# Side-chain changes in a nanobody against a plant Fanconi anaemia group E protein

The target was a Fanconi anaemia group E protein C-terminal domain-containing protein from the flowering-plant clade Pentapetalae, possibly represented here by a single domain. The binder was a 120-residue nanobody.

Target sequence: MNLLGQAKFSALSCLPKLLVLEQPASRVLMTATMEYCKLHQRAAVYALLFPLILRKEGINNPICDVITRIIKECLHPAHVSAFCQKLLCGEEDAKRFICLPCHQSLICNKLVWAESLFNLFQNILIITFTLTQDSIDHLVDQLRELAERFSKSLKFGNFLLCFVTKCSQLLKSHKLSLIEAVEHTNTLVTKSIISKVASL

Starting nanobody: QVQLQESGGGSVQAGGSLRLSCVASGSISSIYFMDWYRQAPGKQRELVAGIDSDGITFYGDFVKGRFTISRDNAKNTVYLQMDSLKPEDTAVYYCAAVAGVGLTSLFDYWGHGTQVTVSS

In silico complex, binder last:
């Protein structure tokens, strides 16, 4: 298939169907989505991944599964790392991203935190080779603000355990802040997280 | 619809410098950002550096401050300044762009590549 044949395929034809998923994506939709993402990896980050993860309603489990599969099977790790850096950048001069004009009304300019989003970030951490120190610093600030709200969420706890385990080298300066955040939680993994943070 | 042409590759001894250029032509107003990649024999293609429409830059971990990406919007050209070159930097270097087609599509476009050879 040449580039001209691929010009007829549009992320816009897949994105509306992906945005409204309430069940696992059909095989046809998923196949089309993955073919595009494998061929146009960097474009797919801006045409599909950013709109999906910044969806005004937040993501749900079917959307999380689609994003996870794209990241795992279609994207080079360098694109995943760059995606995370852009997504987690906390200040305005580094937060701008390219959005097709037709996507502006479908997205929020900030993450909608929910349990499916913690699952997605956990999957990304397992796949991603490294995160920058700046990305880690901003994520820690977000997690501190979220800890009380998600104090009884096992999915938040599991993510936090994964985070402190996978990113330990970049978290040494955040030991006290993480202890404070974990102490607001009450889940089956809270003790494990405290132990990991103490050993930073 | 977008064409990319690399230049500036060649042979250099370790510790030397090279400056790669990538000139974009065609539907250039639709370009969202441009990147440099490289592929050494027997290895997968990897990101070297990228620059978006706002001038924000990204680098692969192996760069470690040795390379600098920059853009000249008047010339539709992206540069990769490569300093302190090592034999491990030997590869074909590719320019890539993400560009829109109409209001509904984004695509990756690739140049043909330019060879960089660093001898010890």
């Amino acid at each position: 298939m040449n580039l001209l044949g691929q010009a007829k395929f549009s992320a816009l034809s897949c994105l509306p169907k992906l945005l409204v998923l309430e069940q696992p994506a059909s095989r046809v939709l998923m196949t089309a989505t993955m073919e595009y993402c494998k061929l146009h990896q960097r474009a797919a980050v801006y045409a599909l991944l950013f709109p999906l993860i910044l969806r005004k309603e937040g993501i749900n489990n079917p959307i999380c599964d689609v994003i996870t599969r794209i990241i795992k099977e279609c994207l080079h790790p360098a694109h995943v790392s760059a995606f995370c850096q852009k997504l987690l950048c906390g200040e305005e001069d580094a937060k701008r991203f390219i959005c097709l004009p037709c996507h502006q009304s479908l997205i929020c300019n900030k993450l909608v935190w929910a349990e499916s989003l913690f699952n997605l970030f956990q999957n990304i951490l397992i796949i991603t080779f490294t995160l920058t120190q700046d990305s880690i610093d901003h994520l820690v600030d977000q997690l501190r603000e979220l800890a009380e709200r998600f104090s009884k969420s096992l999915k938040f706890g599991n993510f936090l355990l994964c985070f402190v385990t996978k990113c330990s080298q970049l978290l040494k300066s955040h030991k006290l802040s993480l202890i404070e955040a974990v102490e607001h939680t009450n889940t089956l993994v809270t003790k494990s997280i405290i132990s990991k943070v103490a050993s930073l | 619809q977008v064409q990319l042409q690399e230049s500036g590759g060649g042979s250099v001894q370790a510790g030397g410098s090279l400056r790669l250029s990538c000139v974009a032509s065609g539907s250039i107003s639709s370009i969202y950002f441009m990147d440099w990649y490289r592929q050494a024999p027997g290895k997968q293609r990897e990101l070297v550096a990228g620059i978006d429409s706002d001038g924000i830059t990204f680098y692969g971990d192996f760069v470690k401050g040795r390379f600098t990406i920059s853009r000249d919007n008047a010339k539709n050209t992206v540069y990769l300044q490569m300093d302190s070159l090592k034999p491990e930097d030997t590869a074909v270097y590719y320019c890539a762009a993400v560009a829109g087609v109409g209001l509904t599509s984004l695509f990756d476009y690739w140049g043909h590549g330019t060879q960089v050879t660093v001898s010890s």

The site was largely helical, with adjoining loops. It included the basic target residues R42, K86 and R96, the histidines H40 and H79, and a hydrophobic patch around Y46, A47 and L100. Numbering is sequential along each chain and follows no antibody scheme.

Every structure and effect reported here came from computational prediction, and none was measured. Each mutant was built on and compared with the reference, the best design up to that point. Changes were always made in combination, so explanations involving single residues are inferences.

## Charged contacts and the CDR3 loop

The D52Y/F58H/L106F/D108Q mutant was predicted to engage the target far less strongly than the starting reference. In the reference, binder D52 (CDR2) formed a salt bridge with target K86, while F58 had no consistent partner. In CDR3, L106 lay against target A43, Y46, A47 and L100 and hydrogen-bonded to Y36 through its backbone. Binder D108 hydrogen-bonded to the backbone of target Q41, R42 and A43, an arrangement well suited to a short carboxylate. The mutant lost both of these acids and could not be placed reliably.

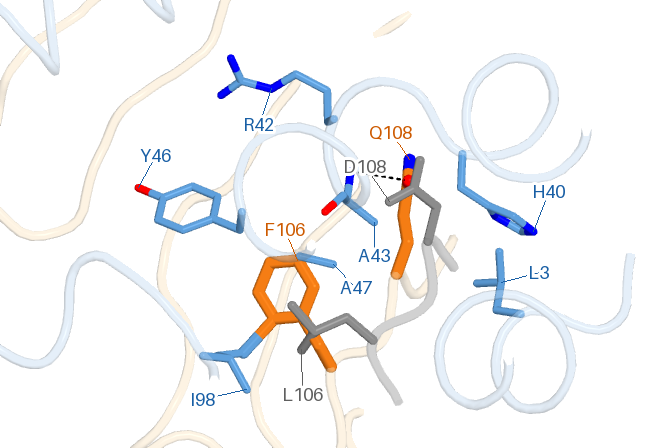
L106F and D108Q near target H40, R42, A43 and Y46, with old side chains in gray, new ones in orange and target residues in blue. Only one of the repeated predictions is pictured each time, with dashes for its possible hydrogen bonds; the text follows the consensus of the predictions, so the two can differ.

The predicted effect of D35Y/D52E on binding was strongly detrimental. Binder D35 (CDR1) had paired with target R42, a salt bridge that tyrosine cannot form. Glutamate at binder position 52 kept the charge facing target K86 but lengthened its reach. No dependable complex emerged to show which change mattered more.

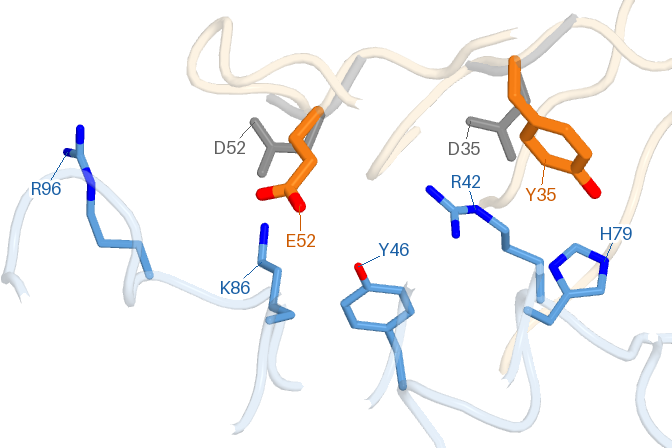
D35Y and D52E, overlaid on the reference pose, near target R42, H79 and K86.

Introduced into the binder, D35W/D108E severely compromised the predicted affinity. Tryptophan replaced the acid facing target R42 with a bulky neutral ring. The extra methylene of binder E108 may also have pushed its carboxylate out of register with the target backbone at Q41 to A43, although the binding mode was too uncertain to check.

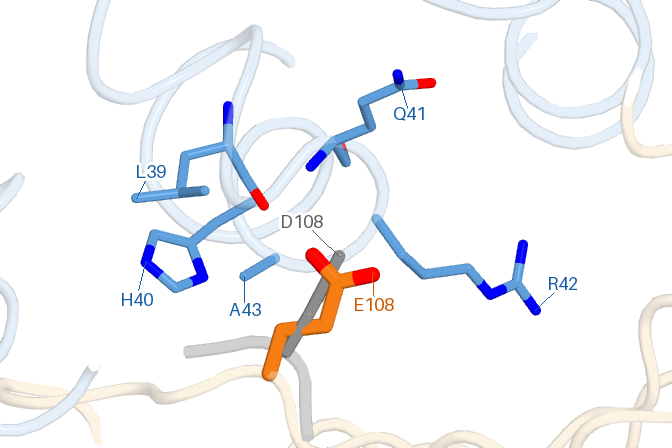
D108E, overlaid on the reference pose, beside target H40, Q41, R42 and A43.

The D54R/V98E mutant was modelled as engaging the target much less strongly than the reference. Binder D54 (CDR2) had formed a salt bridge with target R96, so arginine risked repulsion. Binder V98 (CDR3) had rested against target R42 and A43, where a glutamate might be costly to bury despite the nearby positive charge. The mutant's position remained unresolved.

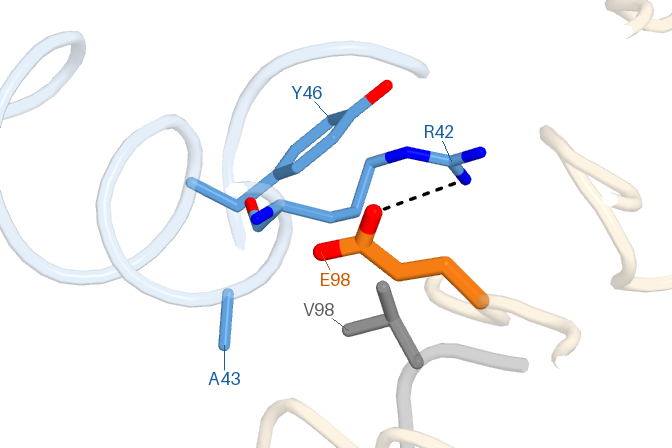
V98E beside target R42, A43 and Y46.

The computed effect of D52E/L106N was detrimental. The change again lengthened the acid facing target K86, and it offered a polar amide to the hydrophobic patch around target Y46 and L100. Either could have cost the mutant its well-defined orientation.

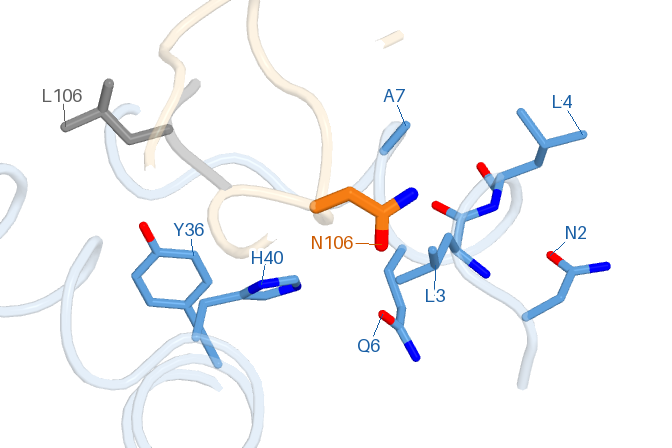
L106N, overlaid on the reference pose, with target L3, L4, Y36 and H40.

With L106R/F107M, the expected affinity was heavily compromised. Arginine brought a charge to the leucine's nonpolar position, and methionine replaced the binder ring that had leaned on target H40. Burying the charge seemed the likelier penalty, but no trustworthy arrangement was obtained. The starting nanobody remained the reference.

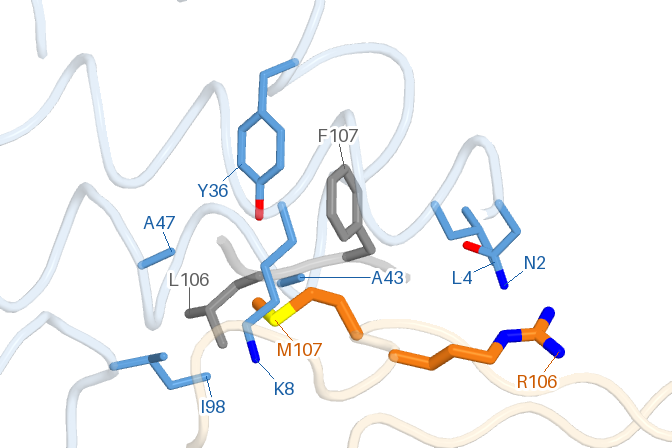
L106R and F107M with target Y36, A43, A47 and I98.

## The surface around target R42 and Y46

The Y32V/F33A mutant was predicted to engage the target far more strongly, and it became the reference. In CDR1, Y32 had contacted target I98, and F33 had contacted target R42 and Y46. Both smaller replacements settled against target Y46, while binder L106 lost its contact with target A43. Removing bulk may have let the loop sit more comfortably, although the contacts alone did not explain so large a gain.

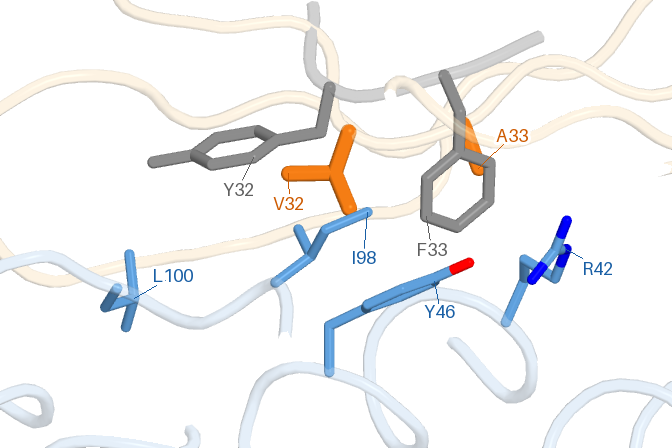
Y32V and F33A near target R42, Y46, I98 and L100.

The modelled effect of V98Y/S105Y on binding was detrimental. Binder Y98 contacted target R42 and A43 as valine had, and Y105, like the serine before it, only grazed target L100. Binder L106 regained target A43, but F107 left target H40. Binder D108 traded its backbone hydrogen bond to target H40 for a different bond to that residue and lost its bond to target Q41. The added bulk appeared to disturb CDR3.

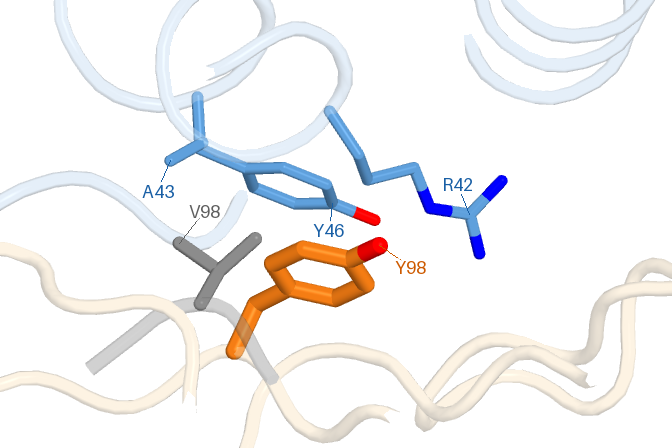
V98Y against target R42, A43 and Y46.

Introducing D35N/S53W sharply compromised the predicted affinity, and no reliable complex was found. Asparagine preserved the size of binder D35 but removed the charge that paired with target R42. Tryptophan added a large ring at a CDR2 position that had lacked a stable contact, so crowding was also possible.

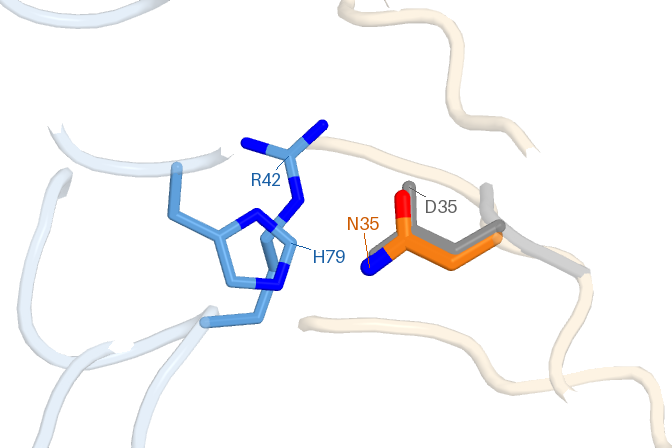
D35N, overlaid on the reference pose, near target R42 and H79.

The A33N/T104I/S105Q/L106W mutant was computed to engage the target less strongly than the reference. Binder N33 stayed against target Y46, but I104 only brushed target L12, which threonine had contacted firmly, and Q105 found no lasting partner. Binder W106 reached target L12 as well as Y46, A47 and L100, yet lost the backbone hydrogen bond to target Y36. The nanobody shifted, perhaps to accommodate the indole, and a new salt bridge between binder D108 and target R42 did not compensate.

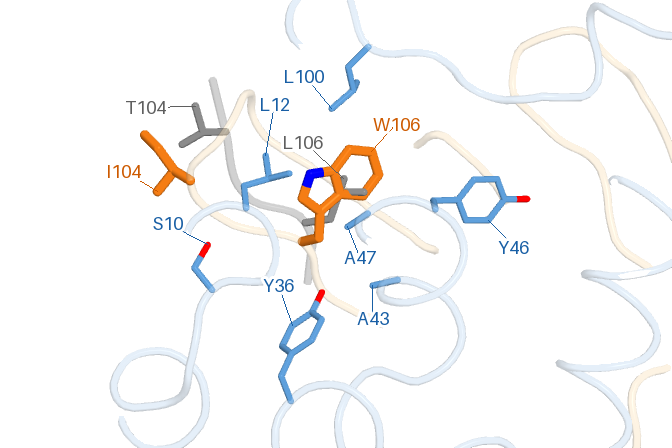
T104I and L106W among target L12, Y36, Y46, A47 and L100.

The predicted effect of D52S/L103F/F107L was strongly detrimental. Serine could not supply the salt bridge to target K86. In CDR3, phenylalanine enlarged a residue that had only skirted target L100, P101 and C102, and leucine replaced the ring beside target H40. With the mutant's placement uncertain, these contributions could not be separated.

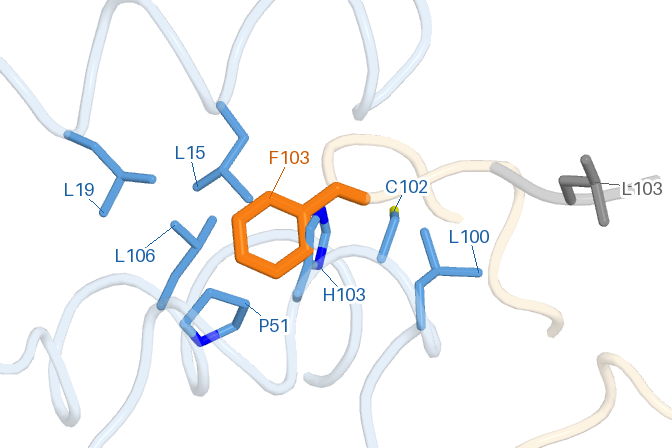
L103F, overlaid on the reference pose, near target L100, C102 and H103.

With A33M/D35S/L106F/F107W, the modelled affinity was greatly compromised, and the nanobody had no settled position. The mutant lost the acid facing target R42 and carried larger side chains at three positions that had contacted target Y46 or H40. Lost charge pairing and crowding were both plausible causes.

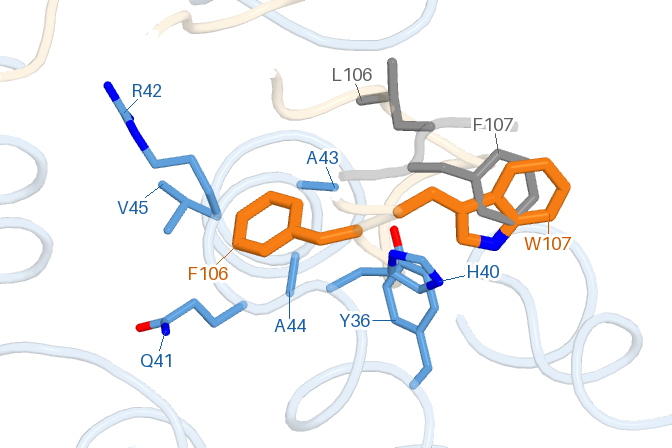
L106F and F107W, overlaid on the reference pose, near target Y36, H40, R42 and A43.

The V32P/D52N/L106M mutant was predicted to engage the target less strongly than the reference. Binder P32 still contacted target Y46, while N52 exchanged the salt bridge with target K86 for hydrogen bonds to target R42 and Y46. Binder M106 kept the backbone bond to target Y36 but lost the packing against Y46, A47 and L100, suggesting that leucine's branched shape mattered as well as its hydrophobicity.

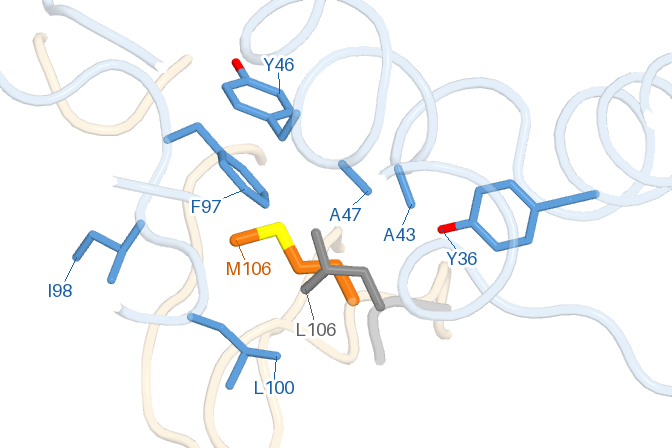
L106M with target Y36, Y46, A47 and L100.

## CDR2 and the edges of the site

The computed effect of D35Q/F58M on binding was highly detrimental, and the complex was poorly defined. Glutamine removed the charge opposite target R42. Methionine replaced binder F58, which in this reference lay against target R42, H79 and A82. The loss of binder D35 was a feature shared with several other severely affected mutants.

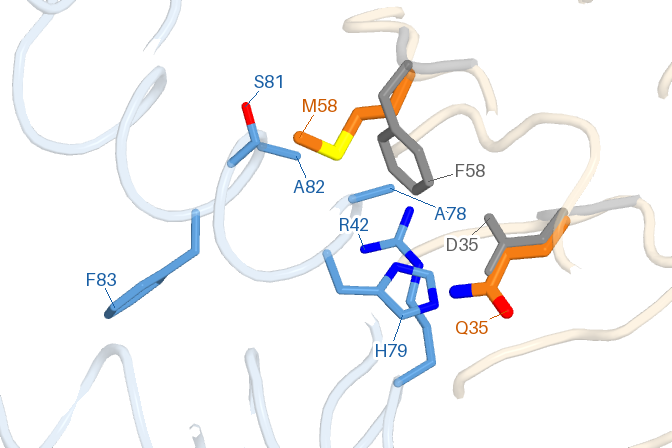
D35Q and F58M, overlaid on the reference pose, near target R42, A78, H79 and A82.

Introduced together, V32Y/D54N/S105N improved the predicted affinity, and all three changes were carried forward. The restored binder Y32 contacted target C99 in addition to Y46. Binder N54 gave up the salt bridge that D54 was by then making with target K86 and only lightly met target K86, K95 and R96. Binder N105 remained marginal to target S10 and L100. The tyrosine's wider contact was the most visible gain, hinting that the earlier benefit had owed more to F33A than to Y32V.

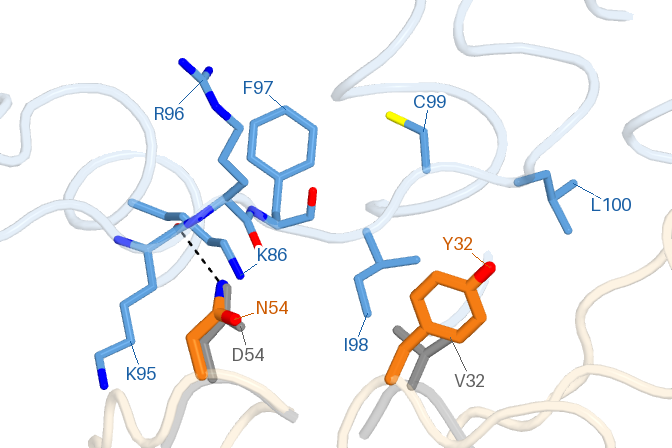
V32Y and D54N near target K86, K95, R96 and C99.

The N54E/D108P mutant was expected to engage the target less strongly than this new reference. Binder E54 restored a salt bridge to target K86, and binder A33, D35 and L103 gained packing contacts. However, P108, with neither a carboxylate nor a backbone NH, lost all the aspartate's hydrogen bonds and touched only target H40. Binder T104 also parted from target L12, and L106 from target Y36 and A47, consistent with D108 having anchored the loop.

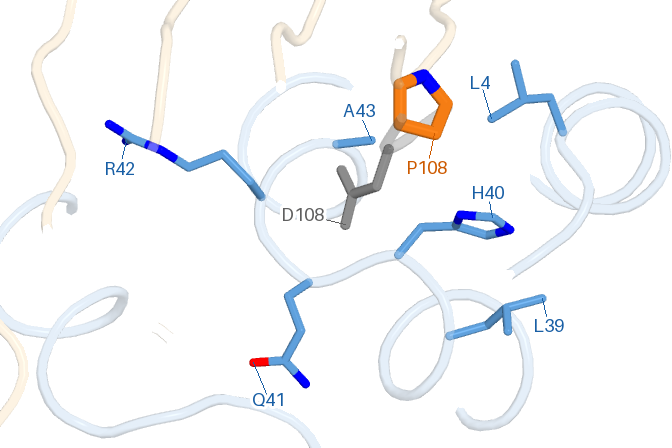
D108P beside target H40, Q41, R42 and A43.

The predicted effect of I56L/F58N/N105D/F107L on binding was favorable, and this mutant became the reference. Binder L56 lay against target A82, Q85 and K86, where isoleucine had made no persistent contact. Binder N58 lost phenylalanine's contact with target R42 but kept those with A78 and A82, and its amide hydrogen-bonded to target H79 and the A78 backbone. Binder D105 gained a hydrogen bond to target S10, L107 maintained the packing on target H40, and A33 reached target R42. The gain could have been shared among these contacts.

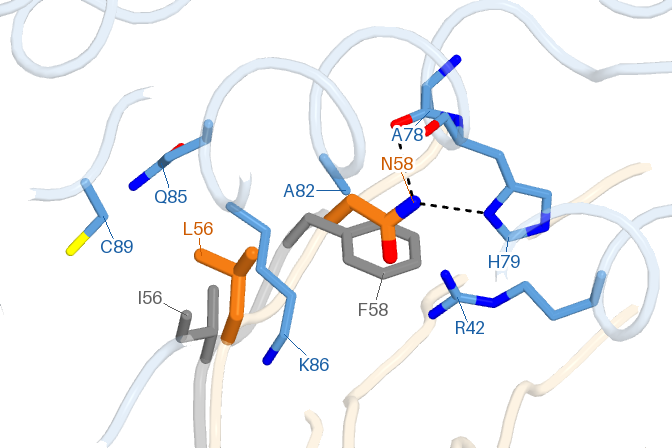
I56L and F58N along target A78, H79, A82, Q85 and K86.

## The interface as a whole

The I56L/F58N/N105D/F107L mutant was the best design overall, with a confidently modelled interface and far stronger predicted binding than the starting nanobody. Its net changes were F33A/D54N/I56L/F58N/S105D/F107L.

Final nanobody: QVQLQESGGGSVQAGGSLRLSCVASGSISSIYAMDWYRQAPGKQRELVAGIDSNGLTNYGDFVKGRFTISRDNAKNTVYLQMDSLKPEDTAVYYCAAVAGVGLTDLLDYWGHGTQVTVSS

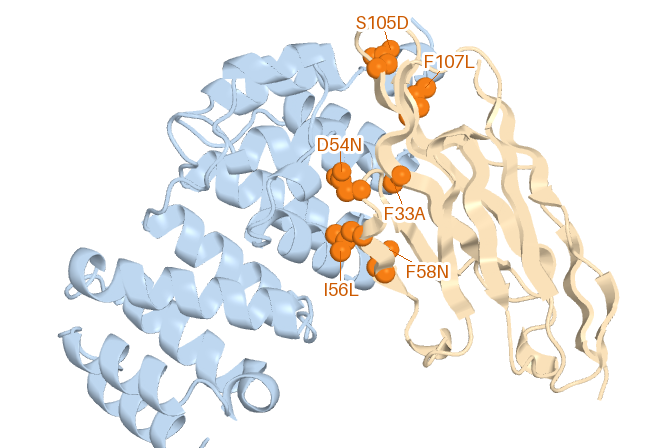
The final complex, with the target in pale blue, the binder in pale orange and side chains that differ from the start as orange spheres.

The predictions favored a core of three binder aspartates and a leucine: D35 paired with target R42, D52 paired with target K86, D108 bonded to the target backbone from H40 to A43, and L106 seated against target Y46, A47 and L100. Every mutant that altered one of these fared worse, although none tested a single change alone. Framework Y37, hydrogen-bonded to target H79, and L47, against target H76 and H79, were never varied.

Around this core, the favored binder combination had tyrosine at 32 and a small residue at 33 beside target Y46, and a compact valine at 98 against target R42 and A43. It also had leucines at 56 and 107 for packing, and short polar side chains at 54, 58 and 105 for hydrogen bonds, including those to target K86, H79 and S10, respectively. The predictions argued against neutralizing or lengthening the three core aspartates, replacing L106 even with another hydrophobic residue, and adding bulky rings to CDR3.